# Designing a minibinder for ribosomal protein L30e

A phenylalanine, set between a proline and a serine in a surface loop, is the landmark of this site on 50S ribosomal protein L30e from a Micrarchaeota archaeon. Every structure and binding outcome described here came from computation, and none from experiment.

Target sequence: MNIGPSIRLAVDSGKVELGLDRALKSAINGGAKLIVIASNCPRAVELKQYCAASKTPAVEFEGSGVDLGAVCGKPFSISVLTVFEEGNSDILKAVKS

Starting minibinder, 81 residues: MSKKEIRKALEELVKKYGLKETAVKWFFNVLMFPEADEDNIKDVLGDYLPDPESKDFKEVLKILLELKKIVRAQQEAEANN

Computed backbone of the complex, before any changes:
Amino acid sequence: MNIGPSIRLAVDSGKVELGLDRALKSAINGGAKLIVIASNCPRAVELKQYCAASKTPAVEFEGSGVDLGAVCGKPFSISVLTVFEEGNSDILKAVKS
Amino acid sequence: MSKKEIRKALEELVKKYGLKETAVKWFFNVLMFPEADEDNIKDVLGDYLPDPESKDFKEVLKILLELKKIVRAQQEAEANN
């Protein structure tokens, strides 16, 4: 299952944040609808533990941070994507499959 | 600093710390992208130095942040003209 197009539409039309440090704060505080984690994220285990504690859905993106950055339309690596509003995307449904 | 000078500084930085030459492109990209901040720079650096507590990570990060300040100042000056 390729969720890349859903990610890009969420970035373009919704409310998302990019970056590991912001994702950690969001996972601790709650409020995010989804956190997407690149396969090479250096603190993935810690982030997932915070997500579990705050009942924030977390999924692994099947790709590196460079791949996730490209999907997000950024010319640099992104370790974590945090979705607050999915906008026009189906990303919340796509990751449940 | 011109874009050429920034790229040369990045080439020397990458060589000094023994990083892959591909890092020059990705460091340059994250420095030049106006909306990228310290968190984004850390993510890019983490692809090449995975331990954020290492001496090398901290030293390279400090240099990248100094370059980002220079780039931001230049971009703000250009936007206000």

In the starting model, binder residues W26, V30, F33, A36, N40 and V44 surrounded that phenylalanine, the target's F76. Nearby, the binder's D37, D39 and K42 formed salt bridges at the target's D21 and R22. Each step mutated the best design so far, called the parent sequence, and was compared with it. Mutated positions always belong to the binder.

## 1. Position 47

Changing D to E at position 47, in helix 3, left predicted binding about the same. The aspartate had hydrogen-bonded to target residues N40 and S77, whereas the longer glutamate bonded only to S77. The parent sequence was kept.

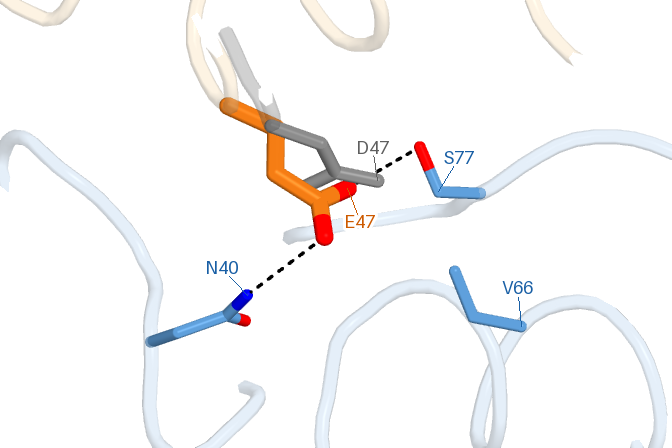
D to E at position 47 beside target N40, V66 and S77, with the old side chain gray, the new one orange and the target's residues blue. The close-ups each come from a single predicted structure, whose polar contacts are dashed; the text follows the consensus of the predictions, so the two can differ.

## 2. Position 33

With F to Y at loop position 33, the binder was predicted to bind more tightly. The ring still lay against the target's K74, P75 and F76, and the tyrosine added a hydrogen bond to K74. Its hydroxyl probably supplied a polar contact without sacrificing aromatic packing. This became the parent sequence.

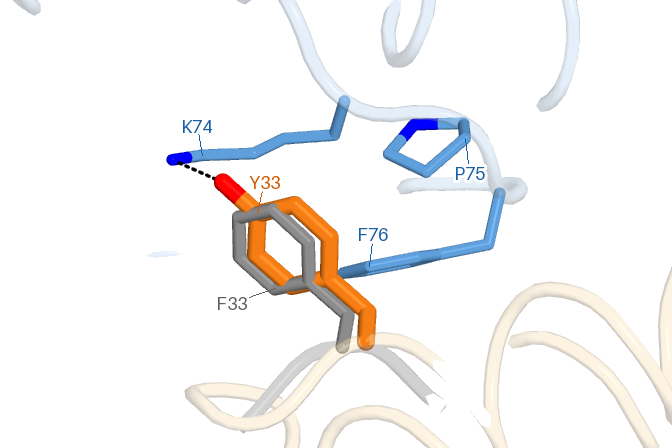
F to Y at position 33, with target K74, P75 and F76.

## 3. Positions 33, 37 and 43

Combining Y to V at position 33, D to V at position 37 and D to N at position 43 gave far weaker predicted binding. No reliable complex emerged, and the variant was dropped. The mutations removed the ring beside target F76, the acid paired with target R22, and the charge of a helix 3 residue bonded to the target backbone at L20 and S79. Any of these losses could have mattered.

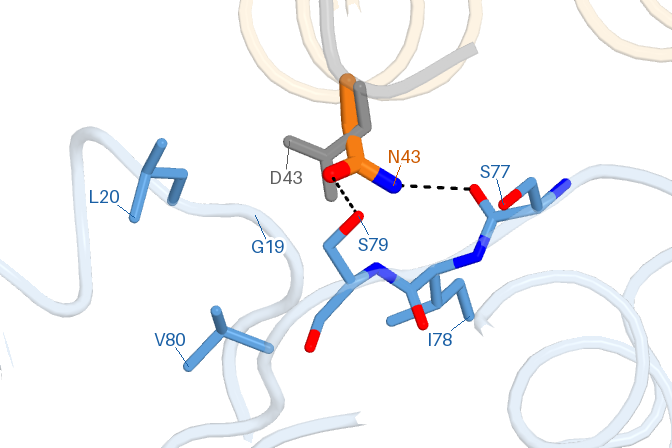
D to N at position 43, near target G19, L20 and S79.

## 4. Position 37

A variant with D to T at loop position 37 was predicted to bind more weakly and was discarded. The short, neutral threonine could not replace the salt bridge to target R22. The binder's D39 also lost its salt bridge and packing with that arginine, suggesting that D37 helped hold R22 in place for both acids.

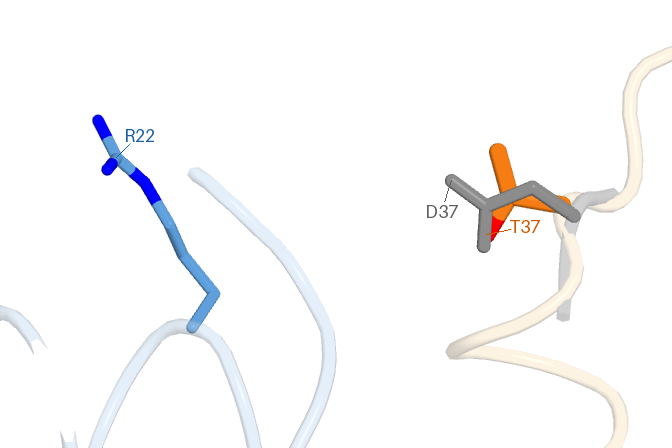
D to T at position 37, with target R22.

## 5. Position 29

N to D at position 29, in helix 2, was predicted to make binding much weaker and was rejected. The asparagine had rested against target P75 and hydrogen-bonded to its backbone; with aspartate, the binder could not be placed confidently. A proline backbone offers only a carbonyl acceptor, so exchanging an amide donor for a carboxylate probably turned a bond into a repulsion.

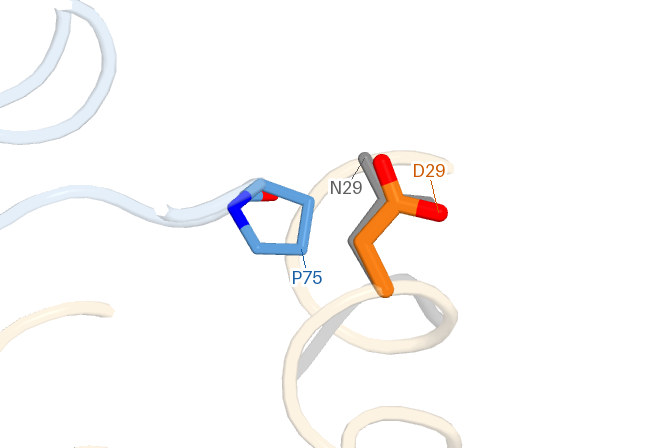
N to D at position 29, with target P75.

## 6. Positions 36, 42 and 47

This step made A to D at position 36, K to R at position 42 and D to S at position 47, and the binder was predicted to bind far more weakly. A36 had touched target F76, K42 had paired with target D21, and D47 had bonded to target S77. A charge beside the phenylalanine may have been costly, but the model was too uncertain to separate the effects. The parent sequence stood.

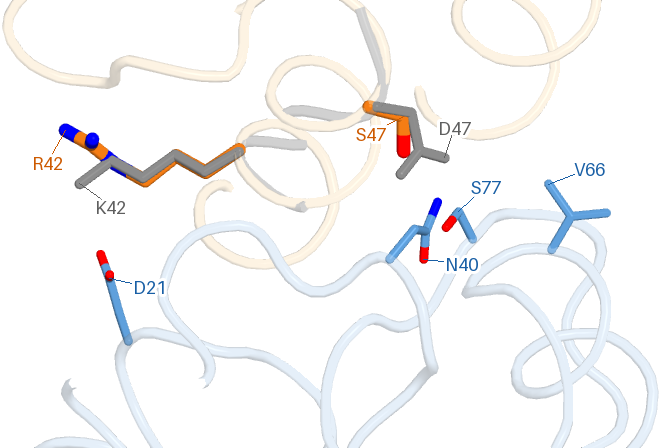
D to S at position 47 and K to R at position 42, laid onto the earlier pose near target D21, N40 and S77.

## 7. Positions 26, 47 and 52

Together, W to L at position 26, D to E at position 47 and P to E at position 52 were predicted to tighten binding. In helix 2, the smaller leucine only grazed the target's V66, P75 and F76, where tryptophan had packed. E47 bonded to target N40 as well as S77, and the binder's D43 gained a hydrogen bond to target S79.

Loop position 52, previously without a lasting contact, now formed a salt bridge with target R43, although it also approached the like-charged target D21. That bridge may have helped, but no mutation could be credited individually. All three entered the parent sequence.

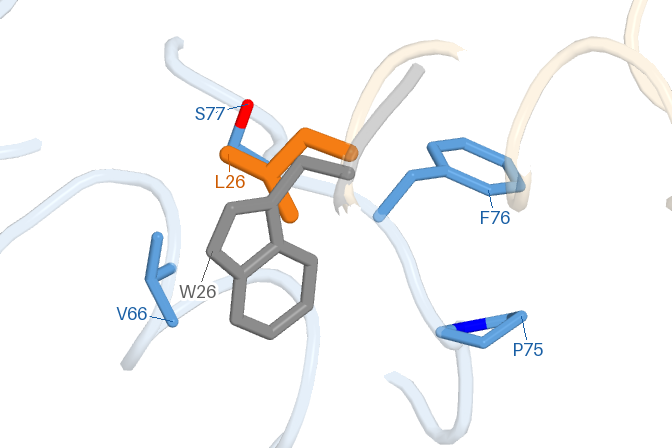
W to L at position 26, with target V66, P75, F76 and S77.

## 8. Positions 33, 36 and 43

Y to F at position 33, A to E at position 36 and D to Q at position 43 yielded a design predicted to bind much more weakly. It had no dependable docked structure and was set aside. The mutations removed the hydroxyl near target K74, put an acid beside target F76, and lengthened and neutralized the side chain bonded to target L20 and S79. Their separate costs remained unknown.

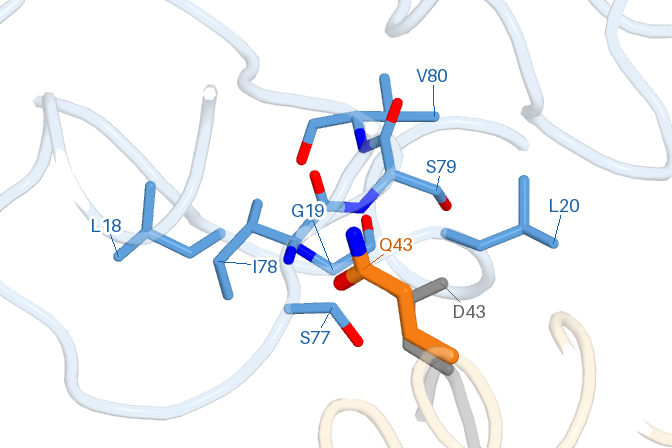
D to Q at position 43, laid onto the earlier pose near target G19, L20 and S79.

## 9. Positions 44, 46 and 65

After V to G at position 44, G to L at position 46 and L to V at position 65, the binder was predicted to bind far more tightly. Within helix 3, position 44 gave up its contact with target F76 and merely brushed target S77, while L46 packed against target P42, which glycine had hardly reached. Position 65, in helix 4, stayed off the interface.

Elsewhere, the binder's L26 settled against target V66 and F76, and E47 gained a hydrogen bond to the backbone of target G65. Binder residues D39 and D43 lost some contacts. Removing bulk at 44 while adding it at 46 may have reseated the helix, though neither change was tested alone. This variant became the parent sequence.

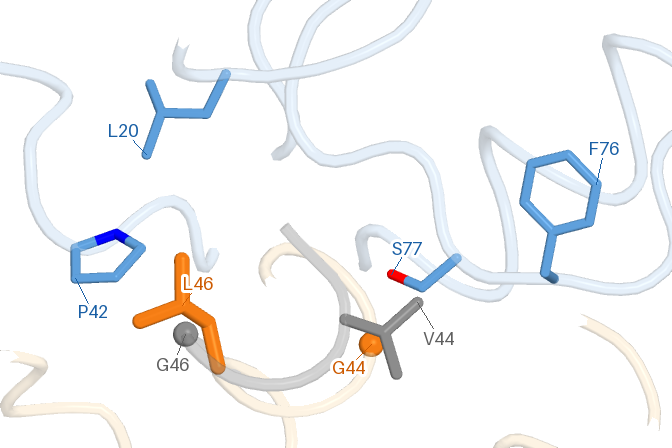
V to G at position 44 and G to L at position 46, with target L20, P42, F76 and S77.

## 10. Position 39

Weaker binding was predicted for D to N at position 39, in helix 3. The aspartate had sat near the like-charged target D21 but engaged target R22 through a salt bridge and a backbone hydrogen bond. Asparagine made only glancing contact with either, and the bond from binder Y33 to target K74 also vanished. The attraction to R22 apparently outweighed the repulsion from D21, and D39 was retained.

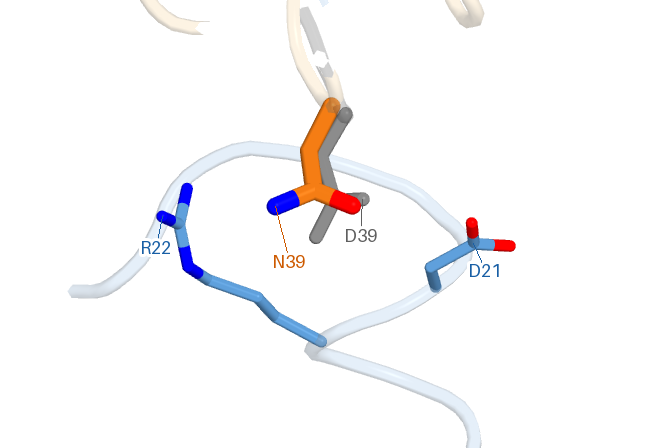
D to N at position 39, with target D21 and R22.

## 11. Positions 33, 37 and 47

The design bearing Y to K at position 33, D to E at position 37 and E to K at position 47 was predicted to bind far more weakly. Its placement was uncertain, and it was abandoned. One lysine replaced the ring beside target K74, risking repulsion; the other replaced an acid bonded to target N40, G65, V66 and S77. Either could have obscured the effect of lengthening the partner of target R22.

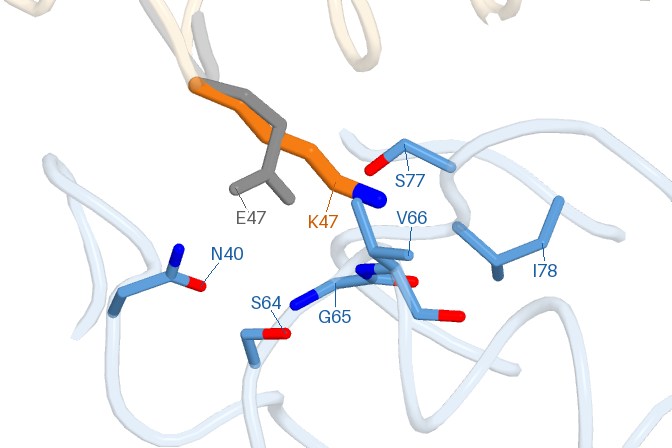
E to K at position 47, laid onto the earlier pose near target N40, G65, V66 and S77.

## 12. Position 60

V to A at position 60 made little difference to predicted binding. Neither residue in this helix 4 position held a contact with the target. The binder's D39 gained contacts along target G19 to D21 without evident benefit, and the parent sequence remained.

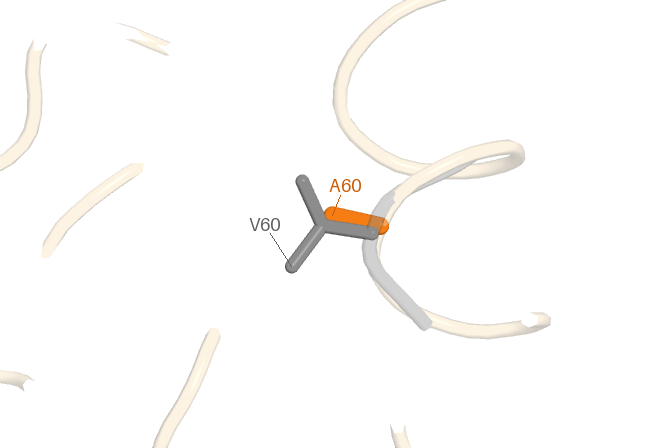
V to A at position 60, with no target residue close enough to draw.

## 13. Position 61

Predicted binding was similarly unmoved by L to F at position 61, also in helix 4. Like the leucine, the larger ring found no lasting partner on the target, and it was not adopted.

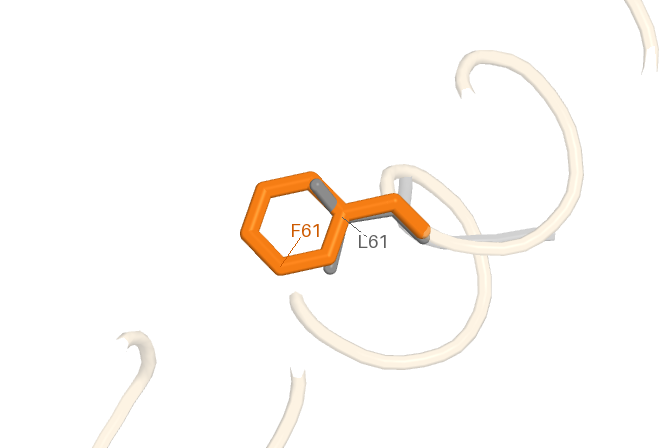
L to F at position 61, with no target residue near enough to show.

## 14. Positions 51, 69 and 79

With D to N at position 51, K to R at position 69 and A to K at position 79, the binder was predicted to bind about as tightly as before. These loop and helix 4 positions stayed off the interface, probably explaining why the added positive charge mattered little. Binder D39 gained the same contacts as in step 12. None of the mutations was kept.

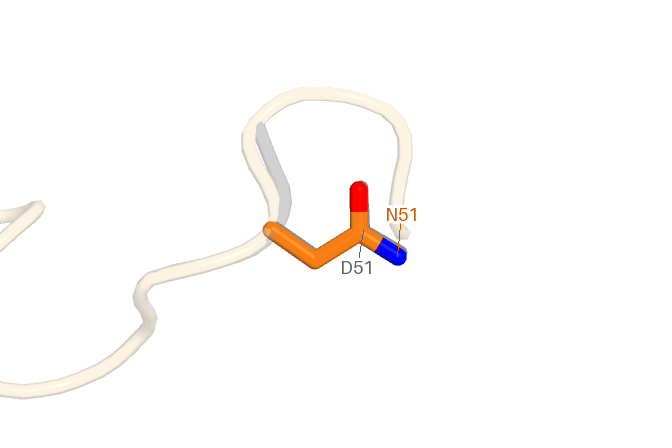
D to N at position 51, with no target residue within drawing range.

## 15. Positions 20, 60 and 79

K to E at position 20, V to A at position 60 and A to K at position 79 also left predicted binding essentially unchanged. Neither the charge-reversed loop residue nor the helix 4 residues engaged the target, and the parent sequence stayed.

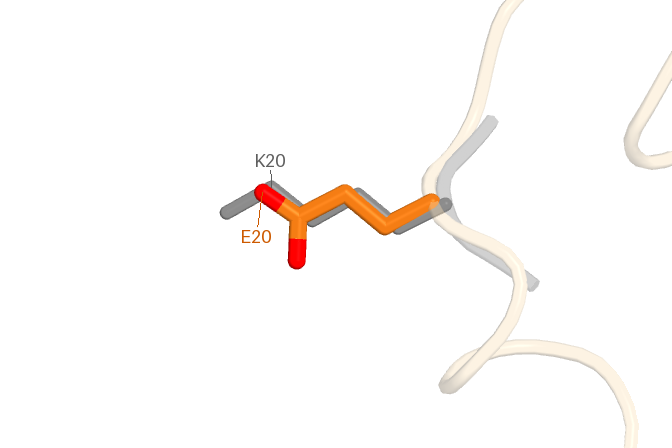
K to E at position 20, with no target residue close enough to appear.

## 16. Position 9

For A to I at position 9, no appreciable change in binding was predicted. This helix 1 position lay outside the interface, so the added hydrophobic bulk covered no target surface. Alanine was retained.

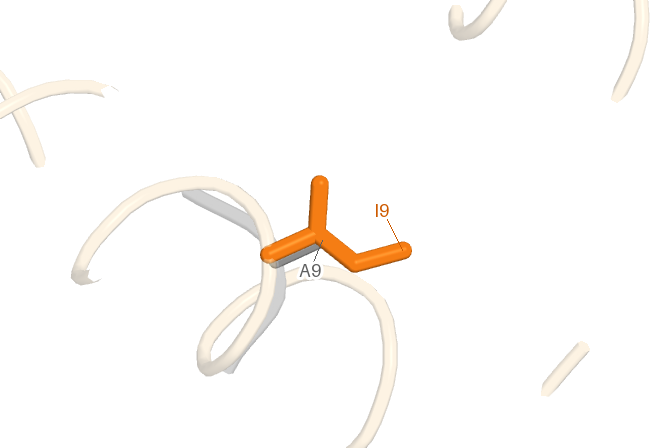
A to I at position 9, with no target residue near enough to include.

## 17. Position 37

D to Y at position 37 was predicted to weaken binding greatly and was rejected. Like threonine in step 4, tyrosine removed the charge that paired with target R22, but this time no trustworthy complex formed. Its bulk may have added a clash to the lost salt bridge.

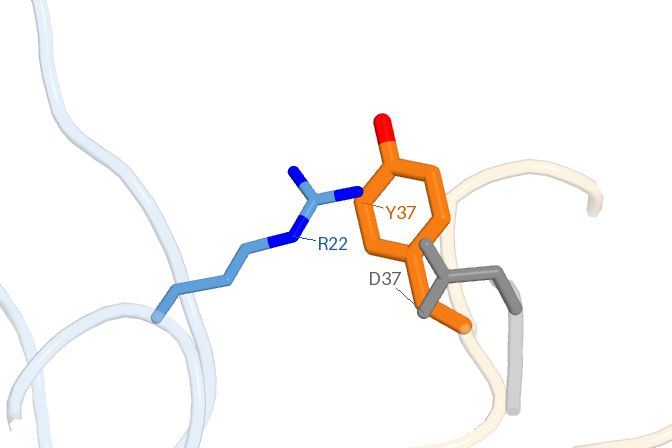
D to Y at position 37, with target R22.

## 18. Positions 26, 33 and 52

Much weaker binding was predicted for L to W at position 26, Y to F at position 33 and E to D at position 52. W26 added contact with target P75, F33 kept its packing but lost the hydrogen bond to target K74, and D52 still paired with target R43. The binder's E47 no longer packed against target V66, perhaps crowded by the tryptophan. These modest shifts did not fully explain so large a drop. The variant was discarded.

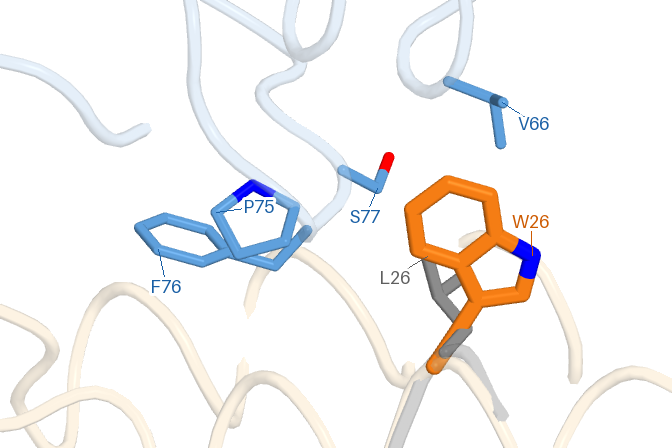
L to W at position 26, with target V66, P75, F76 and S77.

## 19. Positions 36, 42 and 47

A to Y at position 36, K to E at position 42 and E to I at position 47 produced a binder predicted to bind far more weakly. No convincing arrangement was found, and the parent sequence was kept. Tyrosine could have crowded target F76, glutamate could have repelled target D21, and isoleucine could not make the side-chain hydrogen bonds of E47. The individual contributions were unresolved.

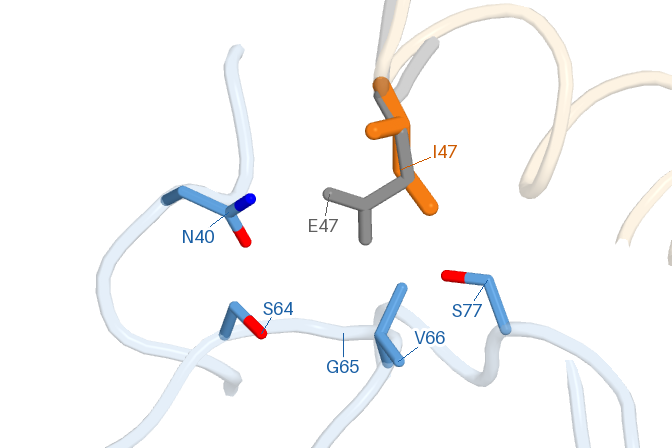
E to I at position 47, laid onto the earlier pose near target N40, G65, V66 and S77.

## The resulting design

The best design came from step 9 and carried the mutations of steps 2, 7 and 9. It had a confidently modelled interface and was predicted to bind far more tightly than the starting design.

Final sequence: MSKKEIRKALEELVKKYGLKETAVKLFFNVLMYPEADEDNIKDGLLEYLPDEESKDFKEVLKILVELKKIVRAQQEAEANN

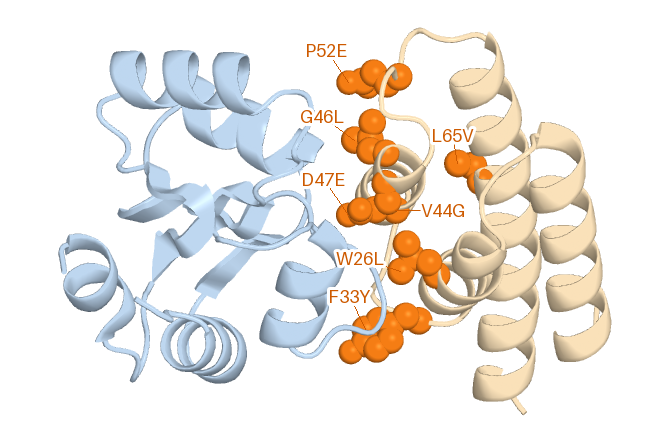
The whole final complex, with the target pale blue, the binder pale orange and side chains that differ from the start as orange spheres.

## What this target wants from a binder

The predictions favored enclosing target F76 with binder L26, V30, Y33, A36 and N40. Single mutations supported tyrosine at position 33, combining a ring with a hydrogen bond to target K74, and asparagine at 29 as a donor to the backbone of target P75. They also supported aspartates at 37 and 39, both facing target R22.

Other preferences rested on combined mutations and were less certain. The favored design had glycine at 44, leucine at 46 against target P42, and lysine at 42 opposite target D21. Acids at 43 and 47 hydrogen-bonded to the target's backbone, while those at 35 and 52 paired with target K74 and R43, respectively.

The predictions argued against an acid at 29, against neutralizing 37 or 39 and, more tentatively, against charge or bulk at 36. Mutations confined to positions off the interface, such as 9, 60 and 61, offered no clear predicted gain.